Designing a nanobody against a Pseudomonas Amphi-Trp domain protein

The target is an Amphi-Trp domain-containing protein from Pseudomonas, possibly just one domain of it.

Target sequence: MFDDDAEDTRSRAEQGKKNEQFRDLYMGVKMEIADDADNGSVKSTVRIGKGDLEFIDALTERLEGEGRSVKWDEDNRRLHIDSSEASEE

The site is mostly helical. It runs from Glu20 to Asn39, mixing acidic side chains with Met27 and Met31, and continues into a loop at Gly40 and Ser41. The binder is a 121-residue nanobody, numbered sequentially rather than by an antibody scheme.

Starting design: QVQLVESGGGLVQAGGSLRLSCAASGFTISKASAWWYRQAPGKEREWVAAITSRKDSTWYADSVKGRFTISRDNAKNTVYLQMNSLKPEDTAVYYCNVKLWLSPYHKEDYWGQGTQVTVSA

Computed backbone of the complex, before any changes:
Amino acid sequence: MFDDDAEDTRSRAEQGKKNEQFRDLYMGVKMEIADDADNGSVKSTVRIGKGDLEFIDALTERLEGEGRSVKWDEDNRRLHIDSSEASEE
Amino acid sequence: QVQLVESGGGLVQAGGSLRLSCAASGFTISKASAWWYRQAPGKEREWVAAITSRKDSTWYADSVKGRFTISRDNAKNTVYLQMNSLKPEDTAVYYCNVKLWLSPYHKEDYWGQGTQVTVSA
Repeated sequence: MFDDDAEDTRSRAEQGKKNEQFRDLYMGVKMEIADDADNGSVKSTVRIGKGDLEFIDALTERLEGEGRSVKWDEDNRRLHIDSSEASEE
Repeated sequence: QVQLVESGGGLVQAGGSLRLSCAASGFTISKASAWWYRQAPGKEREWVAAITSRKDSTWYADSVKGRFTISRDNAKNTVYLQMNSLKPEDTAVYYCNVKLWLSPYHKEDYWGQGTQVTVSA
């Protein structure tokens, strides 16, 4: 599908910005997990900013696909990540 | 008592440079991960850069990559953010945040008060 009009151009540009934002969020979470592991913890608690709330489902899916257990604490905007064992369905 | 004090902000023209400092007391900075955030008026606070507690691995948001450098000086118990090629859109209050393990099961966040950076056209 080629770009059909100005509205389509704006939509594609907005999606590109969201993809970059998610990549930054995911990389930050992975850094915190790695740092926690270097400090002897397979558990991480990561604060999620209000501007990143739309990405919680995608982030959870990605992290669970890496074999981690993930719980979202909405009241405190904290993502609890446990890397001690693979999370299976 | 843990305390973080940011400094080094100010007014600078576009294309210029500033170095922000985050001086820590009450703990050894090398035992904490350190993070820089910024918040422009009317916007959400956003992550800018981070350095890990042990291996000094560094990470940057795409908007500052190549222009900003985070570093640590353990002798001075201080984390720095070197900001080069500054743009008006870098104007914000910059906050230092550290994440410190108080025990094997308890990690705390500590924040400084912030330092203003203003970049004029």

Every structure and outcome here is a computer prediction, untested by experiment. Each variant is built on and compared with the reference, the best design up to that point.

Could p.Ser53Gly/p.Arg54Asp give the binder a tighter hold on the target? No, the predicted hold is looser. In the reference, these CDR2 residues hydrogen-bond to the target, Ser53 to Asp35 and Asn39, and Arg54 to Asn39 and the backbone of Asp38. The variant has no reliable pose. Losing a hydroxyl and putting a negative charge near Asp38 could each hurt.

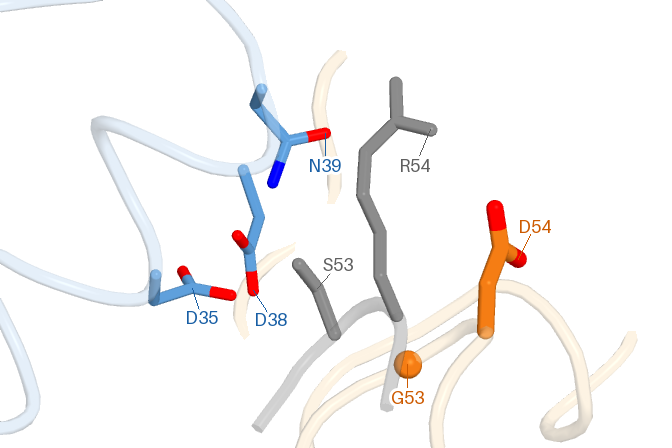
p.Ser53Gly/p.Arg54Asp near target Asp35, Asp38 and Asn39, with old side chains gray, new ones orange and target residues blue. The close-ups each come from a single predicted structure, whose polar contacts are dashed; only those that persist from model to model count as bonds in the text.

Is binding lower or higher after p.Arg54Tyr alone? Lower, by prediction. Arg54 lies against the target's Asp38, whereas the tyrosine variant cannot be placed with confidence. A stiff, neutral ring is probably a poor substitute for a flexible, positive side chain beside an aspartate.

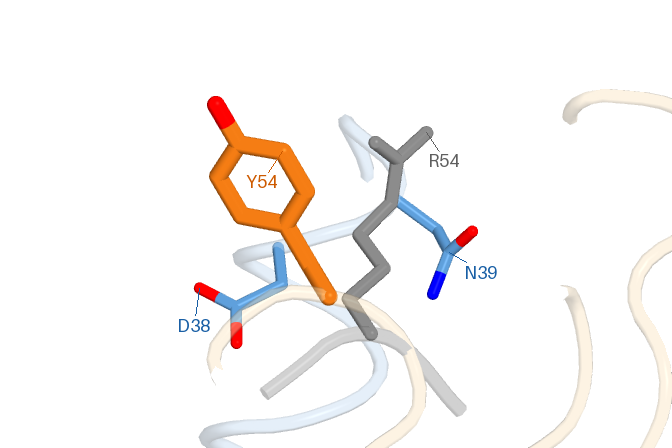
p.Arg54Tyr with target Asp38 and Asn39.

Does p.Ser33Asp/p.Ile51Glu leave binding intact? No, it is predicted to impair binding. Ser33 in CDR1 only grazes the target's Asp35, and Ile51 in CDR2 makes no lasting contact. The new pose is uncertain. Aspartate might repel Asp35, or glutamate might disturb the nanobody's own packing.

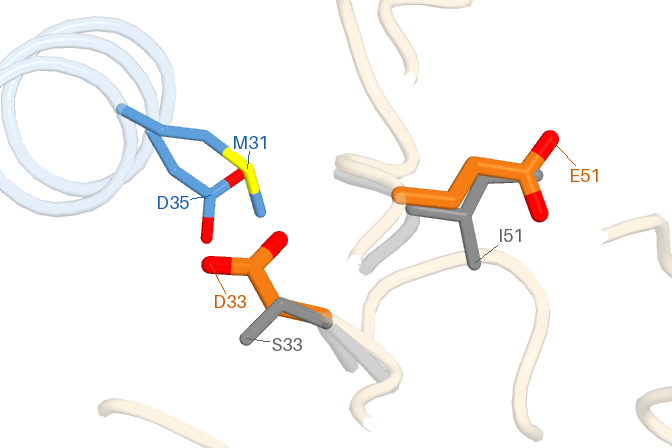
p.Ser33Asp/p.Ile51Glu laid onto the reference pose, with target Met31 and Asp35.

Which bin does p.Ser33Lys/p.Thr52Val belong in: stronger binder, weaker binder or no change? Weaker binder, as modelled. Ser33 and CDR2's Thr52 both sit by the target's Asp35, and with both replaced no dependable pose emerges. Lysine offers a complementary charge but may be too long, while valine removes threonine's hydroxyl. Either could be responsible.

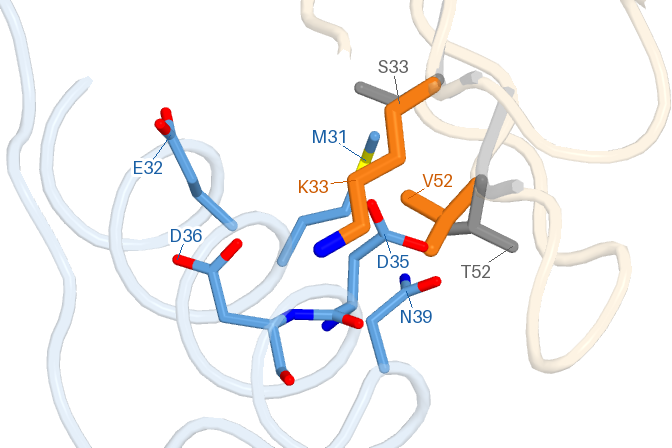
p.Ser33Lys/p.Thr52Val laid onto the reference pose, with target Met31, Glu32, Asp35, Asp36 and Asn39.

Could p.Lys55Arg/p.Trp101Phe tighten the hold? Yes, a tighter hold is predicted, and this variant becomes the reference. In CDR2, Arg55 keeps lysine's salt bridge to the target's Asp38. In CDR3, Phe101 gives up tryptophan's hydrogen bond to Asp36 and its contact with Ser41, and rests on Asp35, Asp36 and Asn39. The binder's framework Trp47 also gains contact with Met27 and Gly28. The smaller ring may seat better, but the two mutations share the credit.

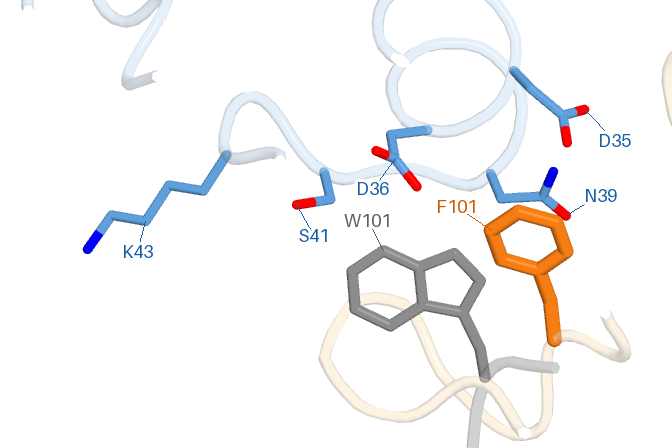
p.Trp101Phe with target Asp35, Asp36, Asn39, Ser41 and Lys43.

Is binding lower or higher after p.Thr52Leu/p.Pro104Val? Neither; computed binding is essentially the same, and the reference stays. Leu52 lies against the target's Asp35 as threonine does, and Val104 in CDR3 extends proline's contact with Gly40 to Ser41. Meanwhile, the binder's Trp47 loses its hydrogen bond to the Asp24 backbone and its contact with Gly28. Gains and losses may cancel.

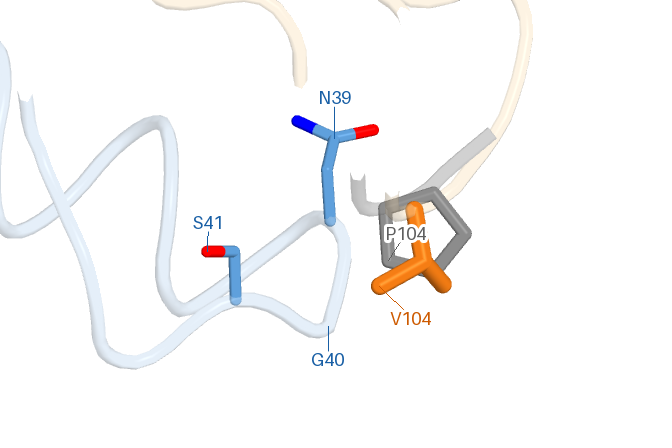
p.Pro104Val with target Asn39, Gly40 and Ser41.

Does p.Arg54Ser leave binding intact? No, predicted binding is impaired. Arg54 now rests on the target's Asp38 and Asn39, still hydrogen-bonding to the Asp38 backbone, while serine leaves the pose unresolved. Since aspartate and tyrosine also appear in weaker variants, this position seems to need positive charge and reach.

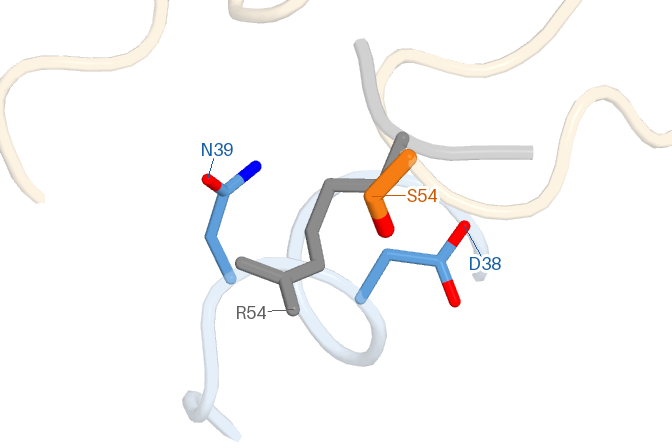
p.Arg54Ser with target Asp38 and Asn39.

Does p.Ser33Asn make a stronger binder, a weaker one or no change? A much weaker binder, according to the prediction. In this reference, Ser33 hydrogen-bonds to the target's Asp35. Asparagine can donate hydrogen bonds too, yet it yields no trustworthy pose. Every replacement tried here is larger than serine, which suggests that room is limited.

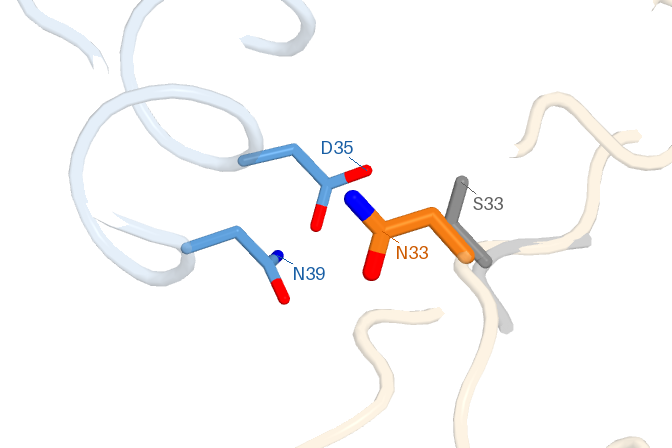
p.Ser33Asn laid onto the reference pose, with target Asp35 and Asn39.

Could p.Ala50Gly give the binder a tighter hold? Yes, the predicted hold is far tighter, and this is the new reference. Ala50 in CDR2 presses against the target's Met31, which glycine hardly reaches. The binder's Trp59 gains contact with Ala34, though Trp47 loses its hydrogen bond to the Asp24 backbone. The contacts alone do not explain so large a gain, but removing a methyl group may let Met31 settle more comfortably.

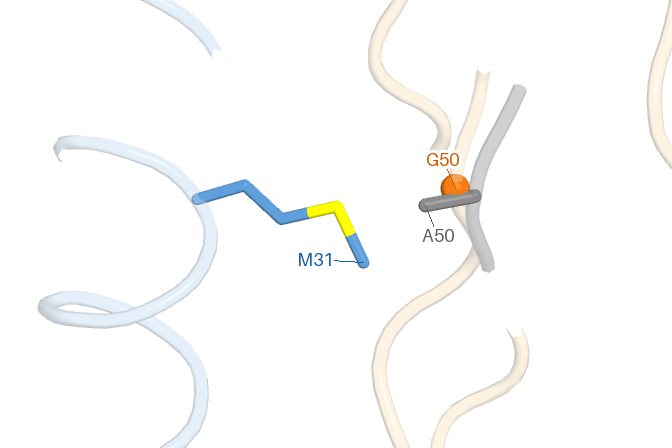
p.Ala50Gly with target Met31.

Is binding lower or higher after p.Thr52Ser/p.Phe101Pro? Far lower, as computed. Thr52 now touches the target's Met31 as well as Asp35, and Phe101 covers Asp35, Asp36 and Asn39. The variant finds no convincing pose. Both mutations remove packing surface, and proline may also reshape CDR3, so the cause is unresolved.

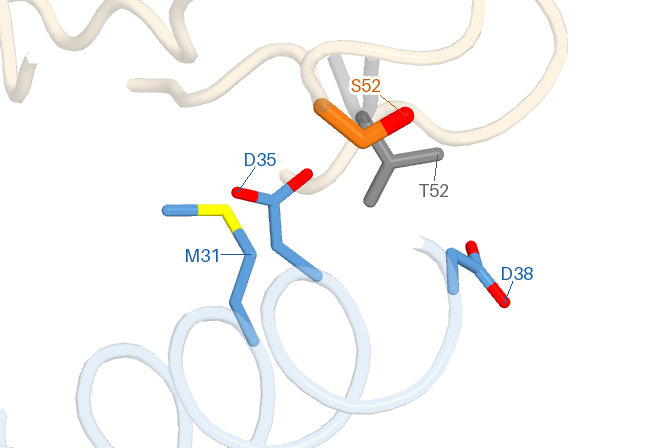
p.Thr52Ser with target Met31, Asp35 and Asp38.

Does p.Arg54Lys/p.Ser57Glu leave binding intact? Yes, and it is predicted to improve it, so both mutations are carried forward. Lys54 loses arginine's hydrogen bond to the target's Asp38 backbone but still lies on Asp38 and Asn39, consistent with charge and reach mattering more than that bond. Position 57, also in CDR2, has no persistent target contact before or after. The contacts neither account for the gain nor show which mutation brings it.

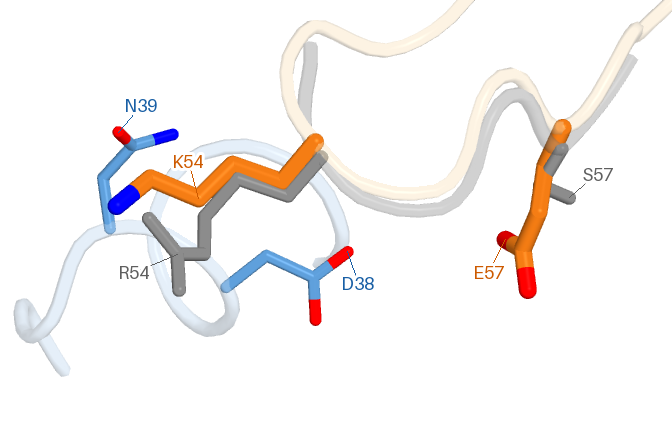
p.Arg54Lys/p.Ser57Glu with target Asp38 and Asn39.

Where does p.Thr52Ile fall: stronger binder, weaker binder or no change? Weaker binder, by prediction. Isoleucine touches the target's Met31 and Asp35 just as threonine does, but the binder's Arg55 no longer packs against Asp38. The larger branched side chain may nudge CDR2. Size alone is a doubtful explanation, since leucine is tolerated in an earlier pair.

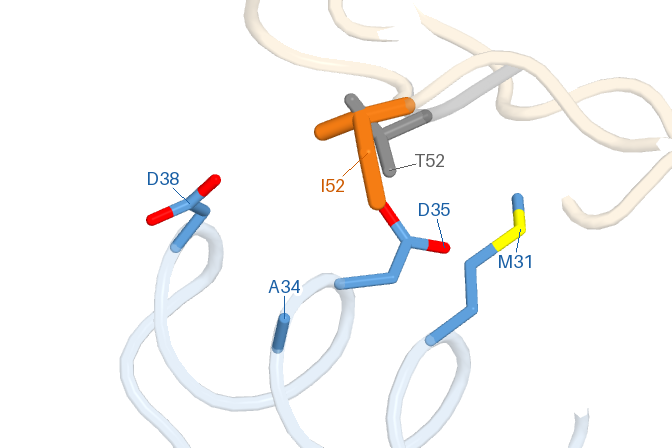
p.Thr52Ile with target Met31, Ala34, Asp35 and Asp38.

Could p.Phe101Leu tighten the hold? No, the modelled hold is looser. Leucine keeps contact with the target's Asp36 but lets go of Asp35 and Asn39. The binder also loses the hydrogen bond from Ser33 to Asp35 and the contact of Pro104 with Gly40. A flat ring apparently spans this end of the helix better than a branched chain.

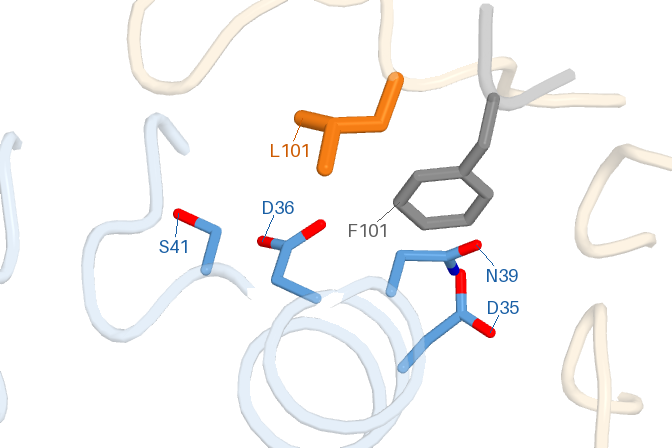
p.Phe101Leu with target Asp35, Asp36, Asn39 and Ser41.

Is binding lower or higher after p.Gly50Phe? Predicted binding is much lower. Where glycine only brushes the target's Met31, phenylalanine packs against both Met31 and Asp35. However, the binder's Thr52 comes away from Met31, and its framework Glu44 and Ala61 lose Gly51 and Asp24, respectively. The ring probably acts as a wedge, making contacts of its own at the expense of others.

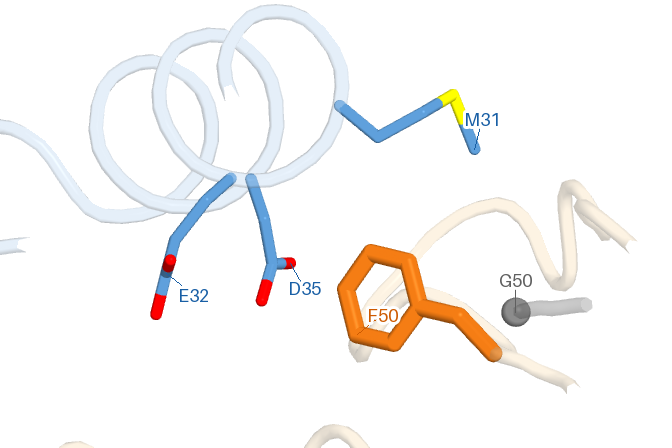
p.Gly50Phe with target Met31, Glu32 and Asp35.

Does p.Lys107Asn leave binding intact? No, it is expected to impair binding severely. Lys107 in CDR3 forms salt bridges with the target's Glu32 and Asp36, and with asparagine the pose becomes unreliable. A shorter, neutral side chain cannot make those bridges, which likely anchor the loop.

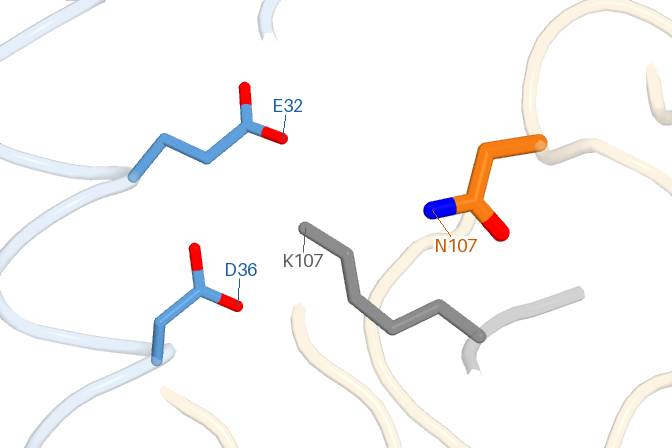
p.Lys107Asn laid onto the reference pose, with target Glu32 and Asp36.

Which bin takes p.Ser53Pro/p.Phe101Trp: stronger binder, weaker binder or no change? Weaker binder, as predicted. Proline has neither a hydroxyl nor a backbone NH, and serine's hydrogen bonds to the target's Asp35 and Asn39 give way to a faint touch on Asp35. The restored Trp101 trades Asp35 for Ser41. The lost bonds are a plausible cause, though tryptophan may contribute.

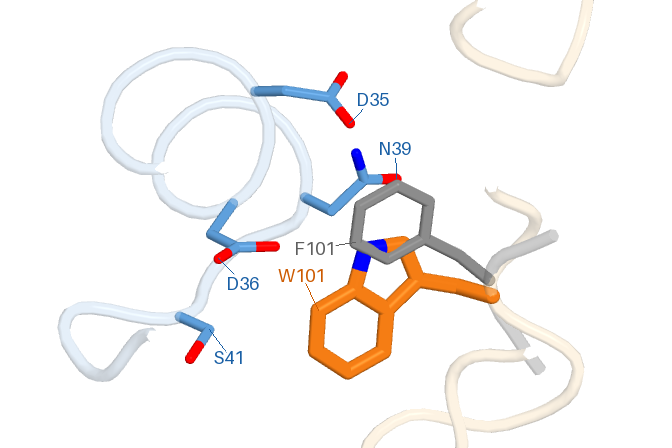
p.Phe101Trp with target Asp35, Asp36, Asn39 and Ser41.

The best design overall carries p.Ala50Gly/p.Arg54Lys/p.Lys55Arg/p.Ser57Glu/p.Trp101Phe. It has a confidently modelled interface and is predicted to bind far better than the starting design.

Final design: QVQLVESGGGLVQAGGSLRLSCAASGFTISKASAWWYRQAPGKEREWVAGITSKRDETWYADSVKGRFTISRDNAKNTVYLQMNSLKPEDTAVYYCNVKLFLSPYHKEDYWGQGTQVTVSA

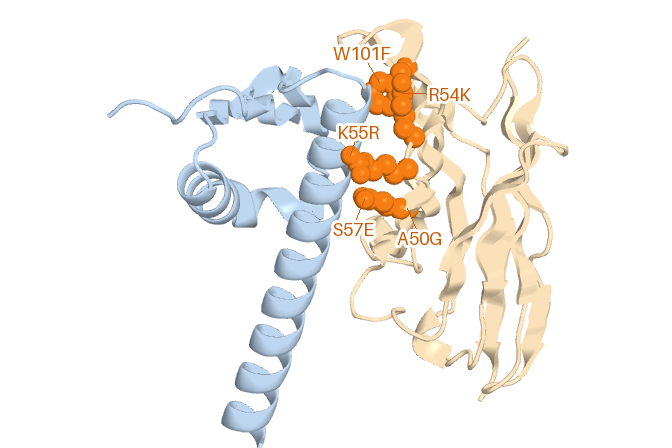
The final complex, with the target pale blue, the binder pale orange and side chains that differ from the start as orange spheres.

Against this target, the predictions favor long, positive side chains facing the acidic helix: lysine or arginine at binder positions 54 and 55 near Asp38, and Lys107 between Glu32 and Asp36. They favor small hydrogen-bond donors, Ser33 and Ser53, at the target's Asp35, with Thr52 alongside and a phenylalanine ring at 101 across Asp35, Asp36 and Asn39. Around the target's Met27 and Met31, the binder's Trp35, Trp47 and Trp59, never varied here, supply broad packing, while position 50 does best as glycine. The changes to avoid, by these predictions, are adding bulk at 33 or 50, removing the positive charge at 54 or 107, and replacing the ring at 101 with a non-aromatic side chain.